# Reading a minibinder's interface with canine WAP four-disulfide core domain protein 2

The starting design is an 83-residue minibinder with three helices, and it rests against its target mainly through helix 1. The target is WAP four-disulfide core domain protein 2 from the dog, Canis lupus familiaris.

Target sequence: GEVEKTGVCPQLQADLNCTQECVSDAQCADNLKCCQAGCATICHLPNEKEGSCPQVNTDFPQLGLCQDQCQVDSHCPGLLKCCYNGCGKVSCVTPIF

Starting design: GLKEEKKAFELIVRMFKQDAQDGVLIKDEKELERIGRESFEQIIKFLKKKGFSSKTIEEMKKNEDKFISIFLSLIEEEKRKAL

Modelled complex:
Amino acid sequence: GEVEKTGVCPQLQADLNCTQECVSDAQCADNLKCCQAGCATICHLPNEKEGSCPQVNTDFPQLGLCQDQCQVDSHCPGLLKCCYNGCGKVSCVTPIF
Amino acid sequence: GLKEEKKAFELIVRMFKQDAQDGVLIKDEKELERIGRESFEQIIKFLKKKGFSSKTIEEMKKNEDKFISIFLSLIEEEKRKAL
């Protein structure tokens, strides 16, 4: 059968330009899912767990923890979410509610 | 001056606060301390690149242990939020 990528689409702010980037998860790179943002469909990181990823400043230097720790929330233990860190990688971090 | 030193201190804390978000999975406090000191070296290089004076840089270096304590405390706070 058809294989859907793991995770769920987060609740996204509506994209009033109605961008149609994708129609299925298969059209998105890597582990990205095809998610609805109002009338738009965009490739986005899946959100398997409650809470939100903290905002990060991408102008800061690469620090000692700049490494990939996960691909999706389910790779992170407990309530931790797989979030974009400020150095271009993804980490298991405490979510914001 | 004191204004520049305050700006540097606050910027260092902001960078460590973001760095601490990524340290929740690391259980070994010695490893976290090592990472914090490595991060501090990168932070100092960043401050030099941003044009902070040599006087300010040296004052921040004198406070390395204080910044590492702050880093470890920020990680503990992030861990508590995840419970």

Residues below belong to the binder unless marked as the target's. Along helix 1, Leu11, Arg14, Met15 and Gln18 gather around target Phe60, while Asp19 and Asp22 lie against target Leu65. The following loop meets target Leu80, helix 2 runs beside target Leu63 and Gly64, and helix 3 reaches target Thr94.

All structures and effects of sequence changes here are computed predictions, not measurements.

## Helices 1 and 2

Does p.Ser39Phe make the binder bind the target better?

Prediction: No, binding stays about the same. Ser39, on helix 2, touches target Leu63 and hydrogen-bonds to the backbone of target Gly64. Phenylalanine keeps the leucine contact, but its ring cannot form that bond. Small contact gains elsewhere may offset the losses. The starting design stays.

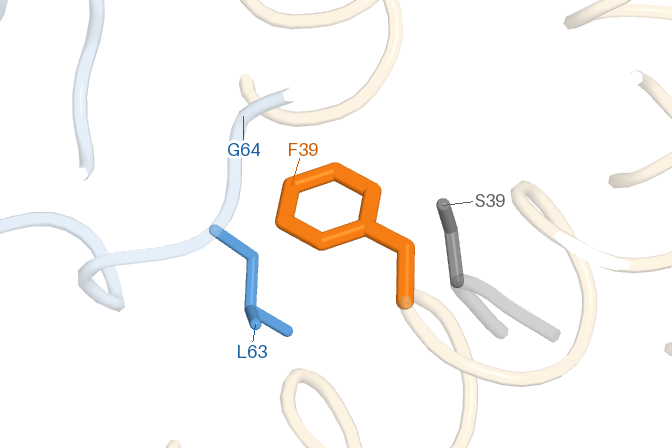
The p.Ser39Phe edit, with the old side chain gray, the new one orange, and target Leu63 and Gly64 blue. In every panel, a dashed line is a polar contact in that particular model; the text counts only contacts that most of the models share.

Is p.Arg14Trp/p.Gln21Thr likely to make the binder stickier?

Prediction: No, likely far less sticky. Before the edits, Arg14 rests on target Phe60 and Gln21 on target Pro54. The mutant cannot be placed reliably on the target, so its contacts offer no explanation, and neither helix 1 edit can be blamed alone. Both are dropped.

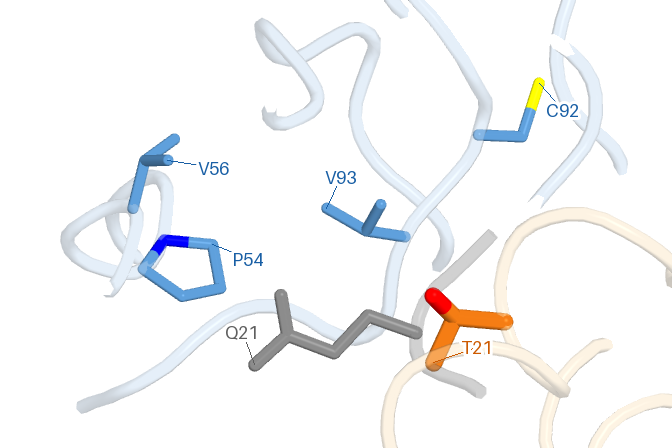
The p.Gln21Thr edit, with target Pro54, Val56, Cys92 and Val93.

Could p.Gly23Met/p.Ser39Asp boost affinity for the target?

Prediction: Yes, it likely boosts binding. At the end of helix 1, Gly23 grazes target Leu65, whereas methionine brushes both target Gly64 and Leu65. Asp39 preserves serine's contact with target Leu63 and its bond to target Gly64. Methionine may steady the helix better than flexible glycine, but the contacts change little and neither edit is isolated. Both carry forward.

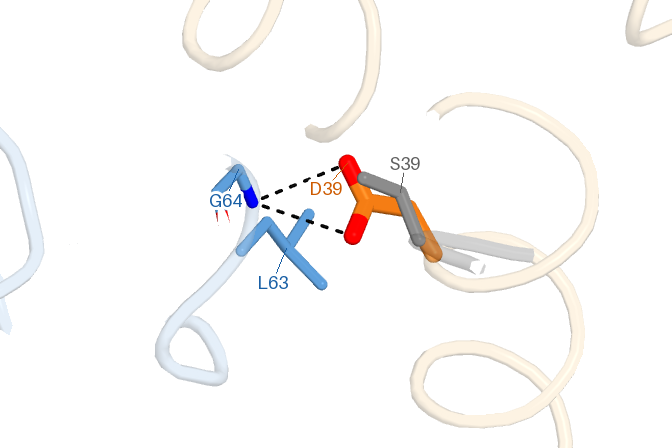
The p.Ser39Asp edit, with target Leu63 and Gly64.

Would p.Asp19Ile bind any differently from the best design so far?

Prediction: Yes, more strongly. Asp19, on helix 1, touches only target Leu63 at this stage, while isoleucine also reaches target Gly64. Nearby, Asp22 gains a hydrogen bond to the backbone of target Leu65. A nonpolar side chain plausibly suits this leucine-bearing loop better than a carboxylate, which is costly to shield from water. The edit is kept.

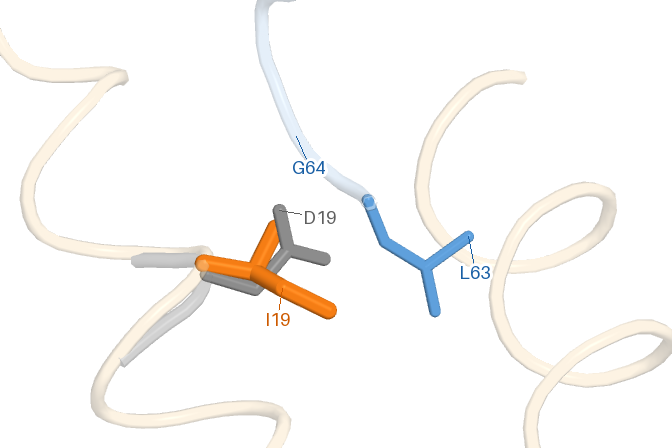
The p.Asp19Ile edit, with target Leu63 and Gly64.

Good or bad for binding: p.Gln21Trp?

Prediction: Slightly good. Glutamine meets target Pro54 alone, while tryptophan spreads across target Pro54, Gln55, Val56 and Val93. Its broad ring probably helps by covering more of this largely nonpolar patch. Trp21 joins the best design so far.

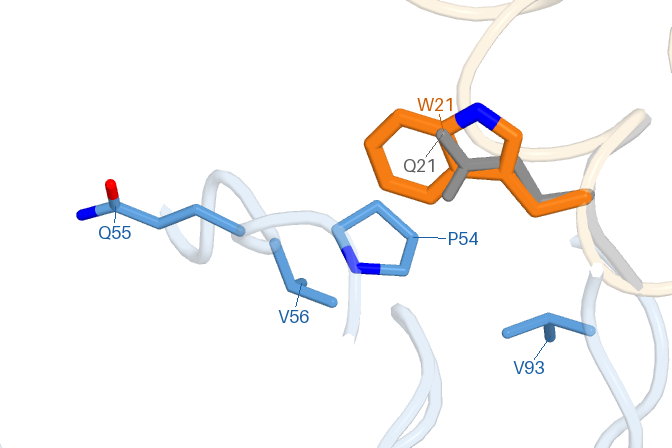
The p.Gln21Trp edit, with target Pro54, Gln55, Val56 and Val93.

## Helix 3 and the target's Leu63 loop

Does p.Lys81Asn improve binding?

Prediction: No, it stays about the same. Lys81, near the end of helix 3, lies against target Thr94, which the shorter asparagine scarcely reaches. That contact appears to contribute little. Lysine stays.

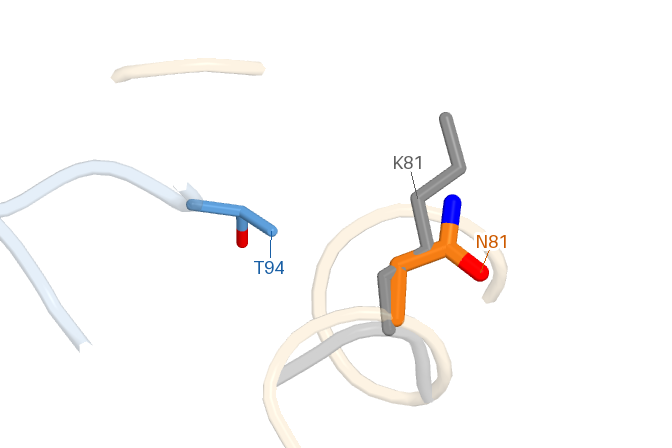
The p.Lys81Asn edit, with target Thr94.

Is p.Ile19Val likely to give a stickier binder?

Prediction: No, likely a less sticky one. Valine, one carbon smaller, holds on to target Leu63 but loses target Gly64, and Asp22 loses its bond to target Leu65. Being nonpolar seems insufficient here without isoleucine's reach, and Ile19 is retained.

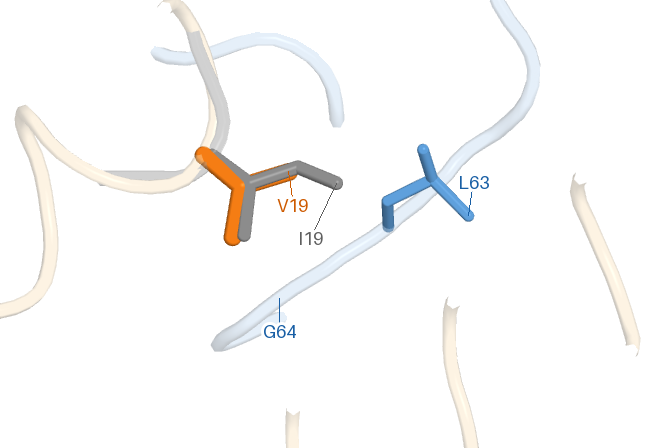
The p.Ile19Val edit, with target Leu63 and Gly64.

Could p.Ile19Val/p.Gln42Lys strengthen binding?

Prediction: No, it probably reduces binding. Valine again falls short of target Gly64, and Asp22 loses its bonds to target Leu65 and Asn85. On helix 2, lysine touches target Leu63 just as Gln42 does. The result resembles that of valine alone, with no clear rescue by lysine. Neither edit is kept.

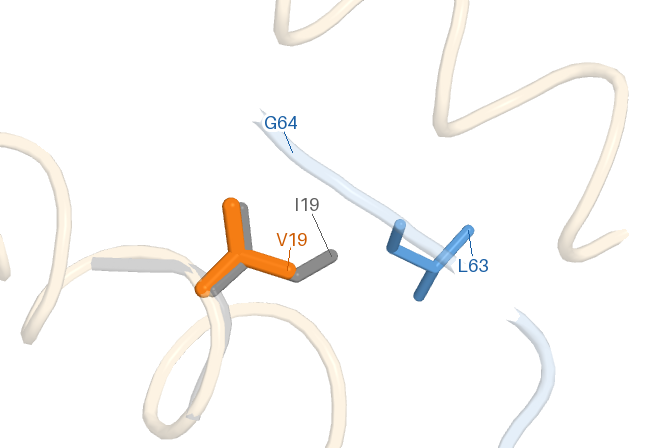
The p.Ile19Val edit in the double mutant, with target Leu63 and Gly64.

Would p.Lys81Tyr bind any differently from the best design so far?

Prediction: Yes, more weakly. Tyrosine gives up most of lysine's contact with target Thr94. Asparagine does so without penalty, however, so the contacts do not explain this decline. The edit is dropped.

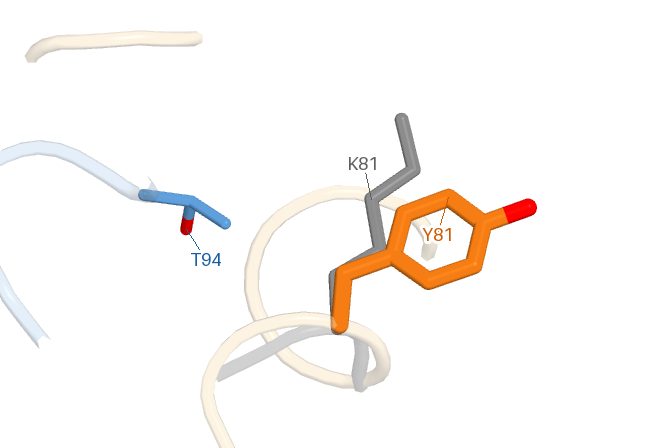
The p.Lys81Tyr edit, with target Thr94.

## Around the target's strands

Good or bad for binding: p.Val24Asn?

Prediction: Neither good nor bad. In the loop after helix 1, asparagine keeps valine's contact with target Leu80 and adds hydrogen bonds to target Thr94 and the backbone of target Cys92. Meanwhile, Asp22 loses its bonds to target Leu65 and Asn85, so gains and losses may cancel. Val24 stays.

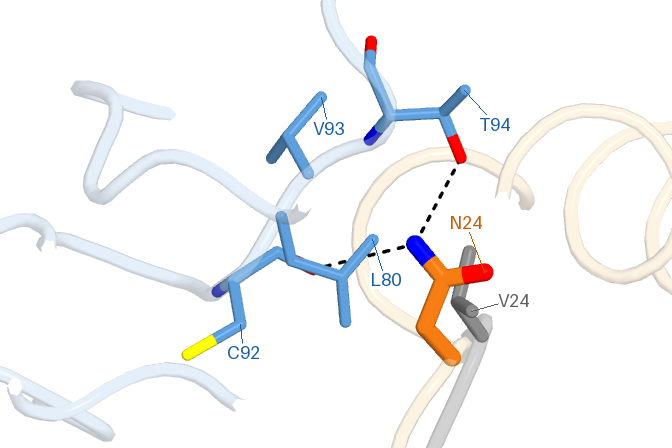
The p.Val24Asn edit, with target Leu80, Cys92, Val93 and Thr94.

Does p.Asp22Ser make the binder bind better?

Prediction: No, it probably binds worse. From helix 1, Asp22 hydrogen-bonds to target Asn85, target Ser91 and the backbone of target Leu65. Serine only skims these residues. Its short hydroxyl-bearing side chain apparently cannot replace a carboxylate that accepts several bonds at once. Aspartate is retained.

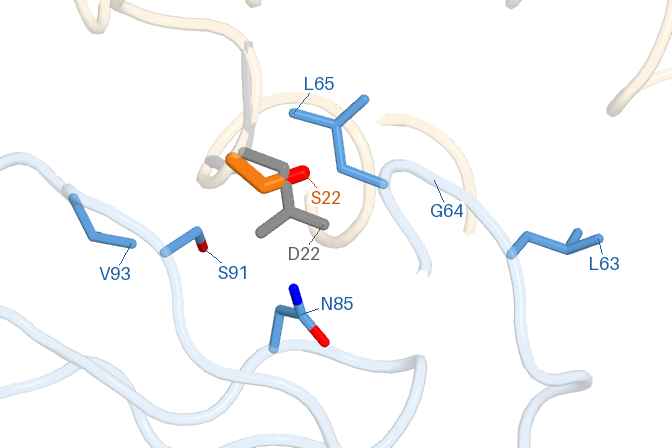
The p.Asp22Ser edit, with target residues including Leu65, Asn85 and Ser91.

Is p.Lys81Leu likely to make the binder stickier?

Prediction: No, binding is likely unchanged. Leucine makes only glancing contact with target Thr94, where lysine sits more closely. A nonpolar side chain seems to offer nothing extra at this edge, and the edit is left out.

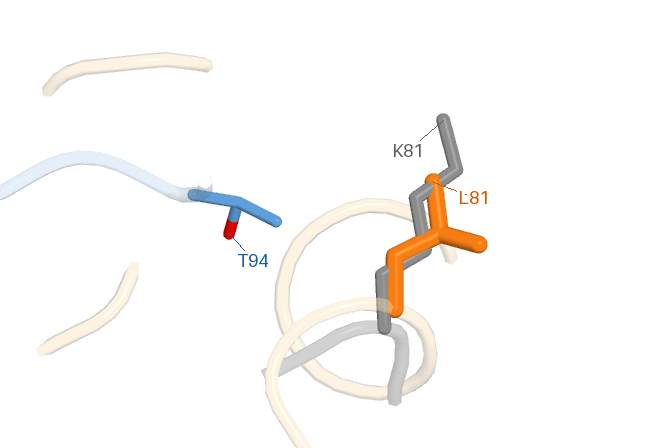
The p.Lys81Leu edit, with target Thr94.

## Along the target's loops

Could p.Gln18Ile boost affinity?

Prediction: No, it likely reduces binding sharply. Gln18, on helix 1, rests on target Val56 and hydrogen-bonds to the backbone of target Asn57. Isoleucine trades both for contact with target Phe60, while Arg14, Met15 and Trp21 each lose a contact. The amide's bond may help position the helix, a job a hydrocarbon side chain cannot do in the same way. Gln18 stays.

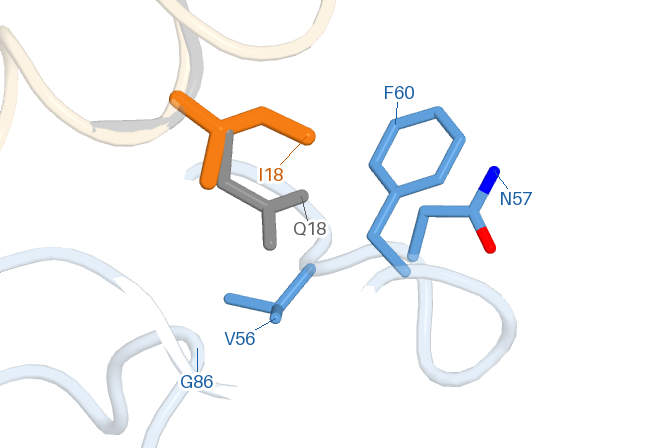
The p.Gln18Ile edit, with target Val56, Asn57, Phe60 and Gly86.

Would p.Gln42Arg change how tightly the best design so far binds?

Prediction: No, essentially not. Arginine lies against target Leu63, as glutamine and lysine do. The contact may rely on the carbon stem all three share more than on their tips. The edit is not kept.

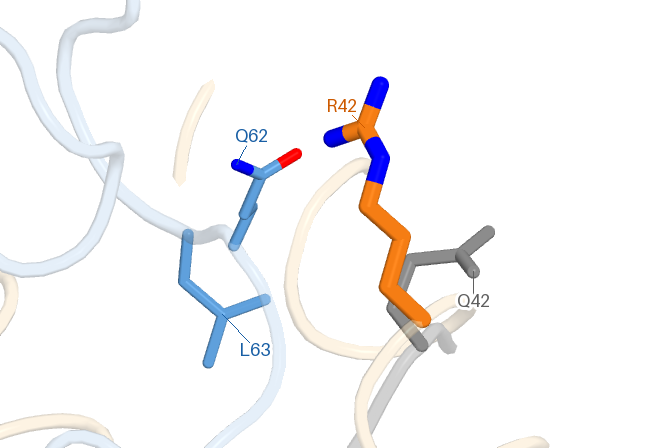
The p.Gln42Arg edit, with target Gln62 and Leu63.

Good or bad for binding: p.Leu25Val?

Prediction: Neither. Leu25, in the binder's loop, nestles against target Pro77, Leu80 and Cys92, whereas valine only brushes the last two. Asp39 also loses its bond to target Gly64. These contacts seem to tolerate loosening, though leucine stays.

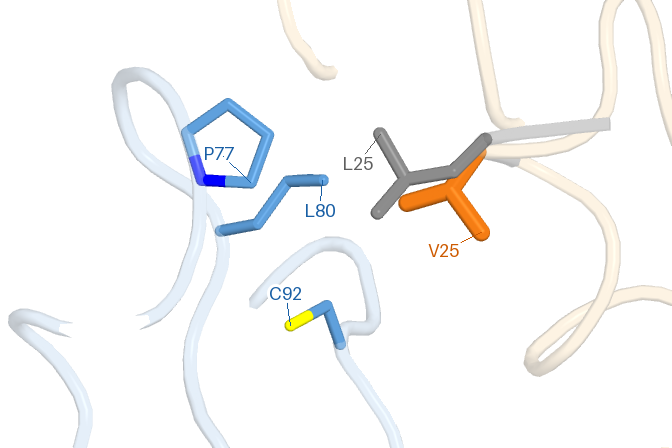
The p.Leu25Val edit, with target Pro77, Leu80 and Cys92.

Does p.Lys81Arg improve binding?

Prediction: No, it stays about the same. Arginine preserves the contact with target Thr94 and adds a hydrogen bond to the backbone of target Pro95. At the rim, such a bond may merely replace one with water. Lysine is retained.

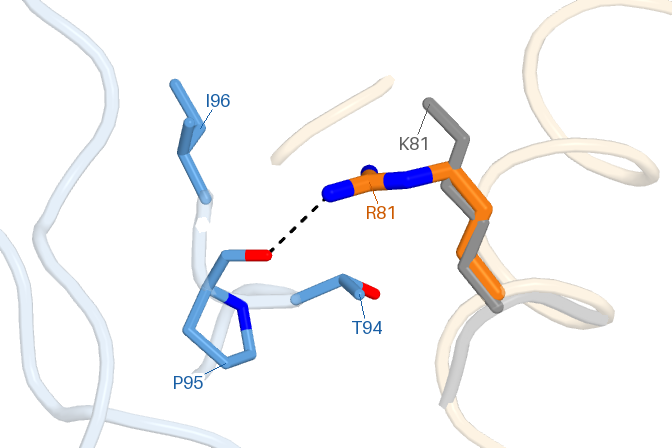
The p.Lys81Arg edit, with target Thr94, Pro95 and Ile96.

Is p.Leu11Phe likely to give a stickier binder?

Prediction: No, binding is likely unchanged. Leu11, on helix 1, sits against target Phe60, while phenylalanine hardly meets it. Two nearby aromatic rings need not stack, and this contact appears dispensable. Leu11 stays.

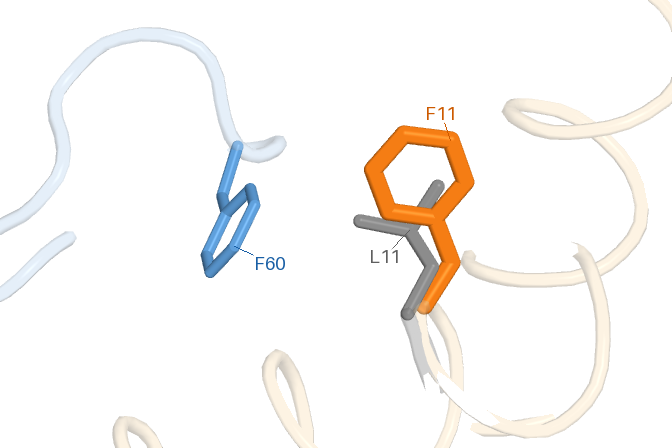
The p.Leu11Phe edit, with target Phe60.

Could p.Asp39Asn strengthen binding?

Prediction: No, binding likely stays level. Like aspartate, asparagine touches target Leu63 and hydrogen-bonds to the backbone of target Gly64, which suggests that the negative charge is unnecessary. Asp39 remains.

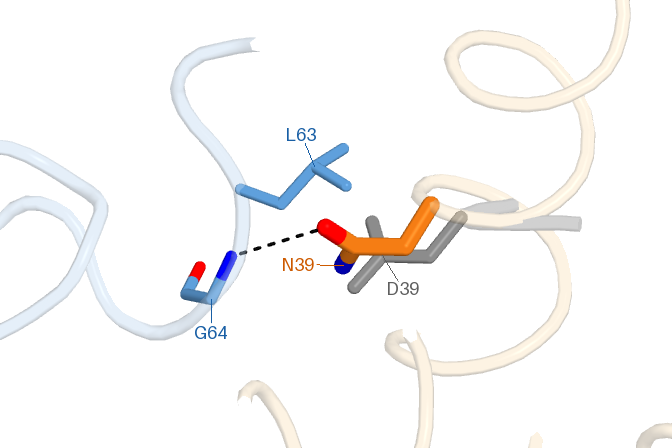
The p.Asp39Asn edit, with target Leu63 and Gly64.

## The whole interface

The best design overall carries p.Asp19Ile/p.Gln21Trp/p.Gly23Met/p.Ser39Asp. It is predicted to bind far better than the starting design, and its interface is modelled with confidence.

Final design: GLKEEKKAFELIVRMFKQIAWDMVLIKDEKELERIGREDFEQIIKFLKKKGFSSKTIEEMKKNEDKFISIFLSLIEEEKRKAL

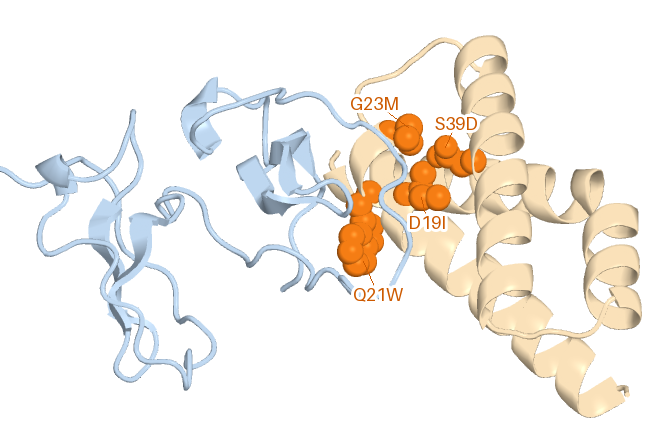
The final complex, with the target pale blue, the binder pale orange and side chains that differ from the start as orange spheres.

The predictions favor a binder whose helix 1 combines nonpolar coverage with well-placed hydrogen bonds. They favor isoleucine at position 19, spanning target Leu63 and Gly64, and more mildly tryptophan at 21, over target Pro54, Val56 and Val93. Beside these belong glutamine at 18, bonding to target Asn57, and probably aspartate at 22, linking target Leu65, Asn85 and Ser91. Met23 and Asp39 are favored as a pair, although asparagine serves about as well at 39.

Positions 11, 24, 25 and 42 tolerate the single edits tried, as does 81 apart from tyrosine, and extra hydrogen bonds from 24 or 81 bring no predicted gain. The predictions argue most strongly against isoleucine at 18 and the Trp14/Thr21 pair. They also disfavor valine or aspartate at 19, tyrosine at 81 and, less certainly, serine at 22.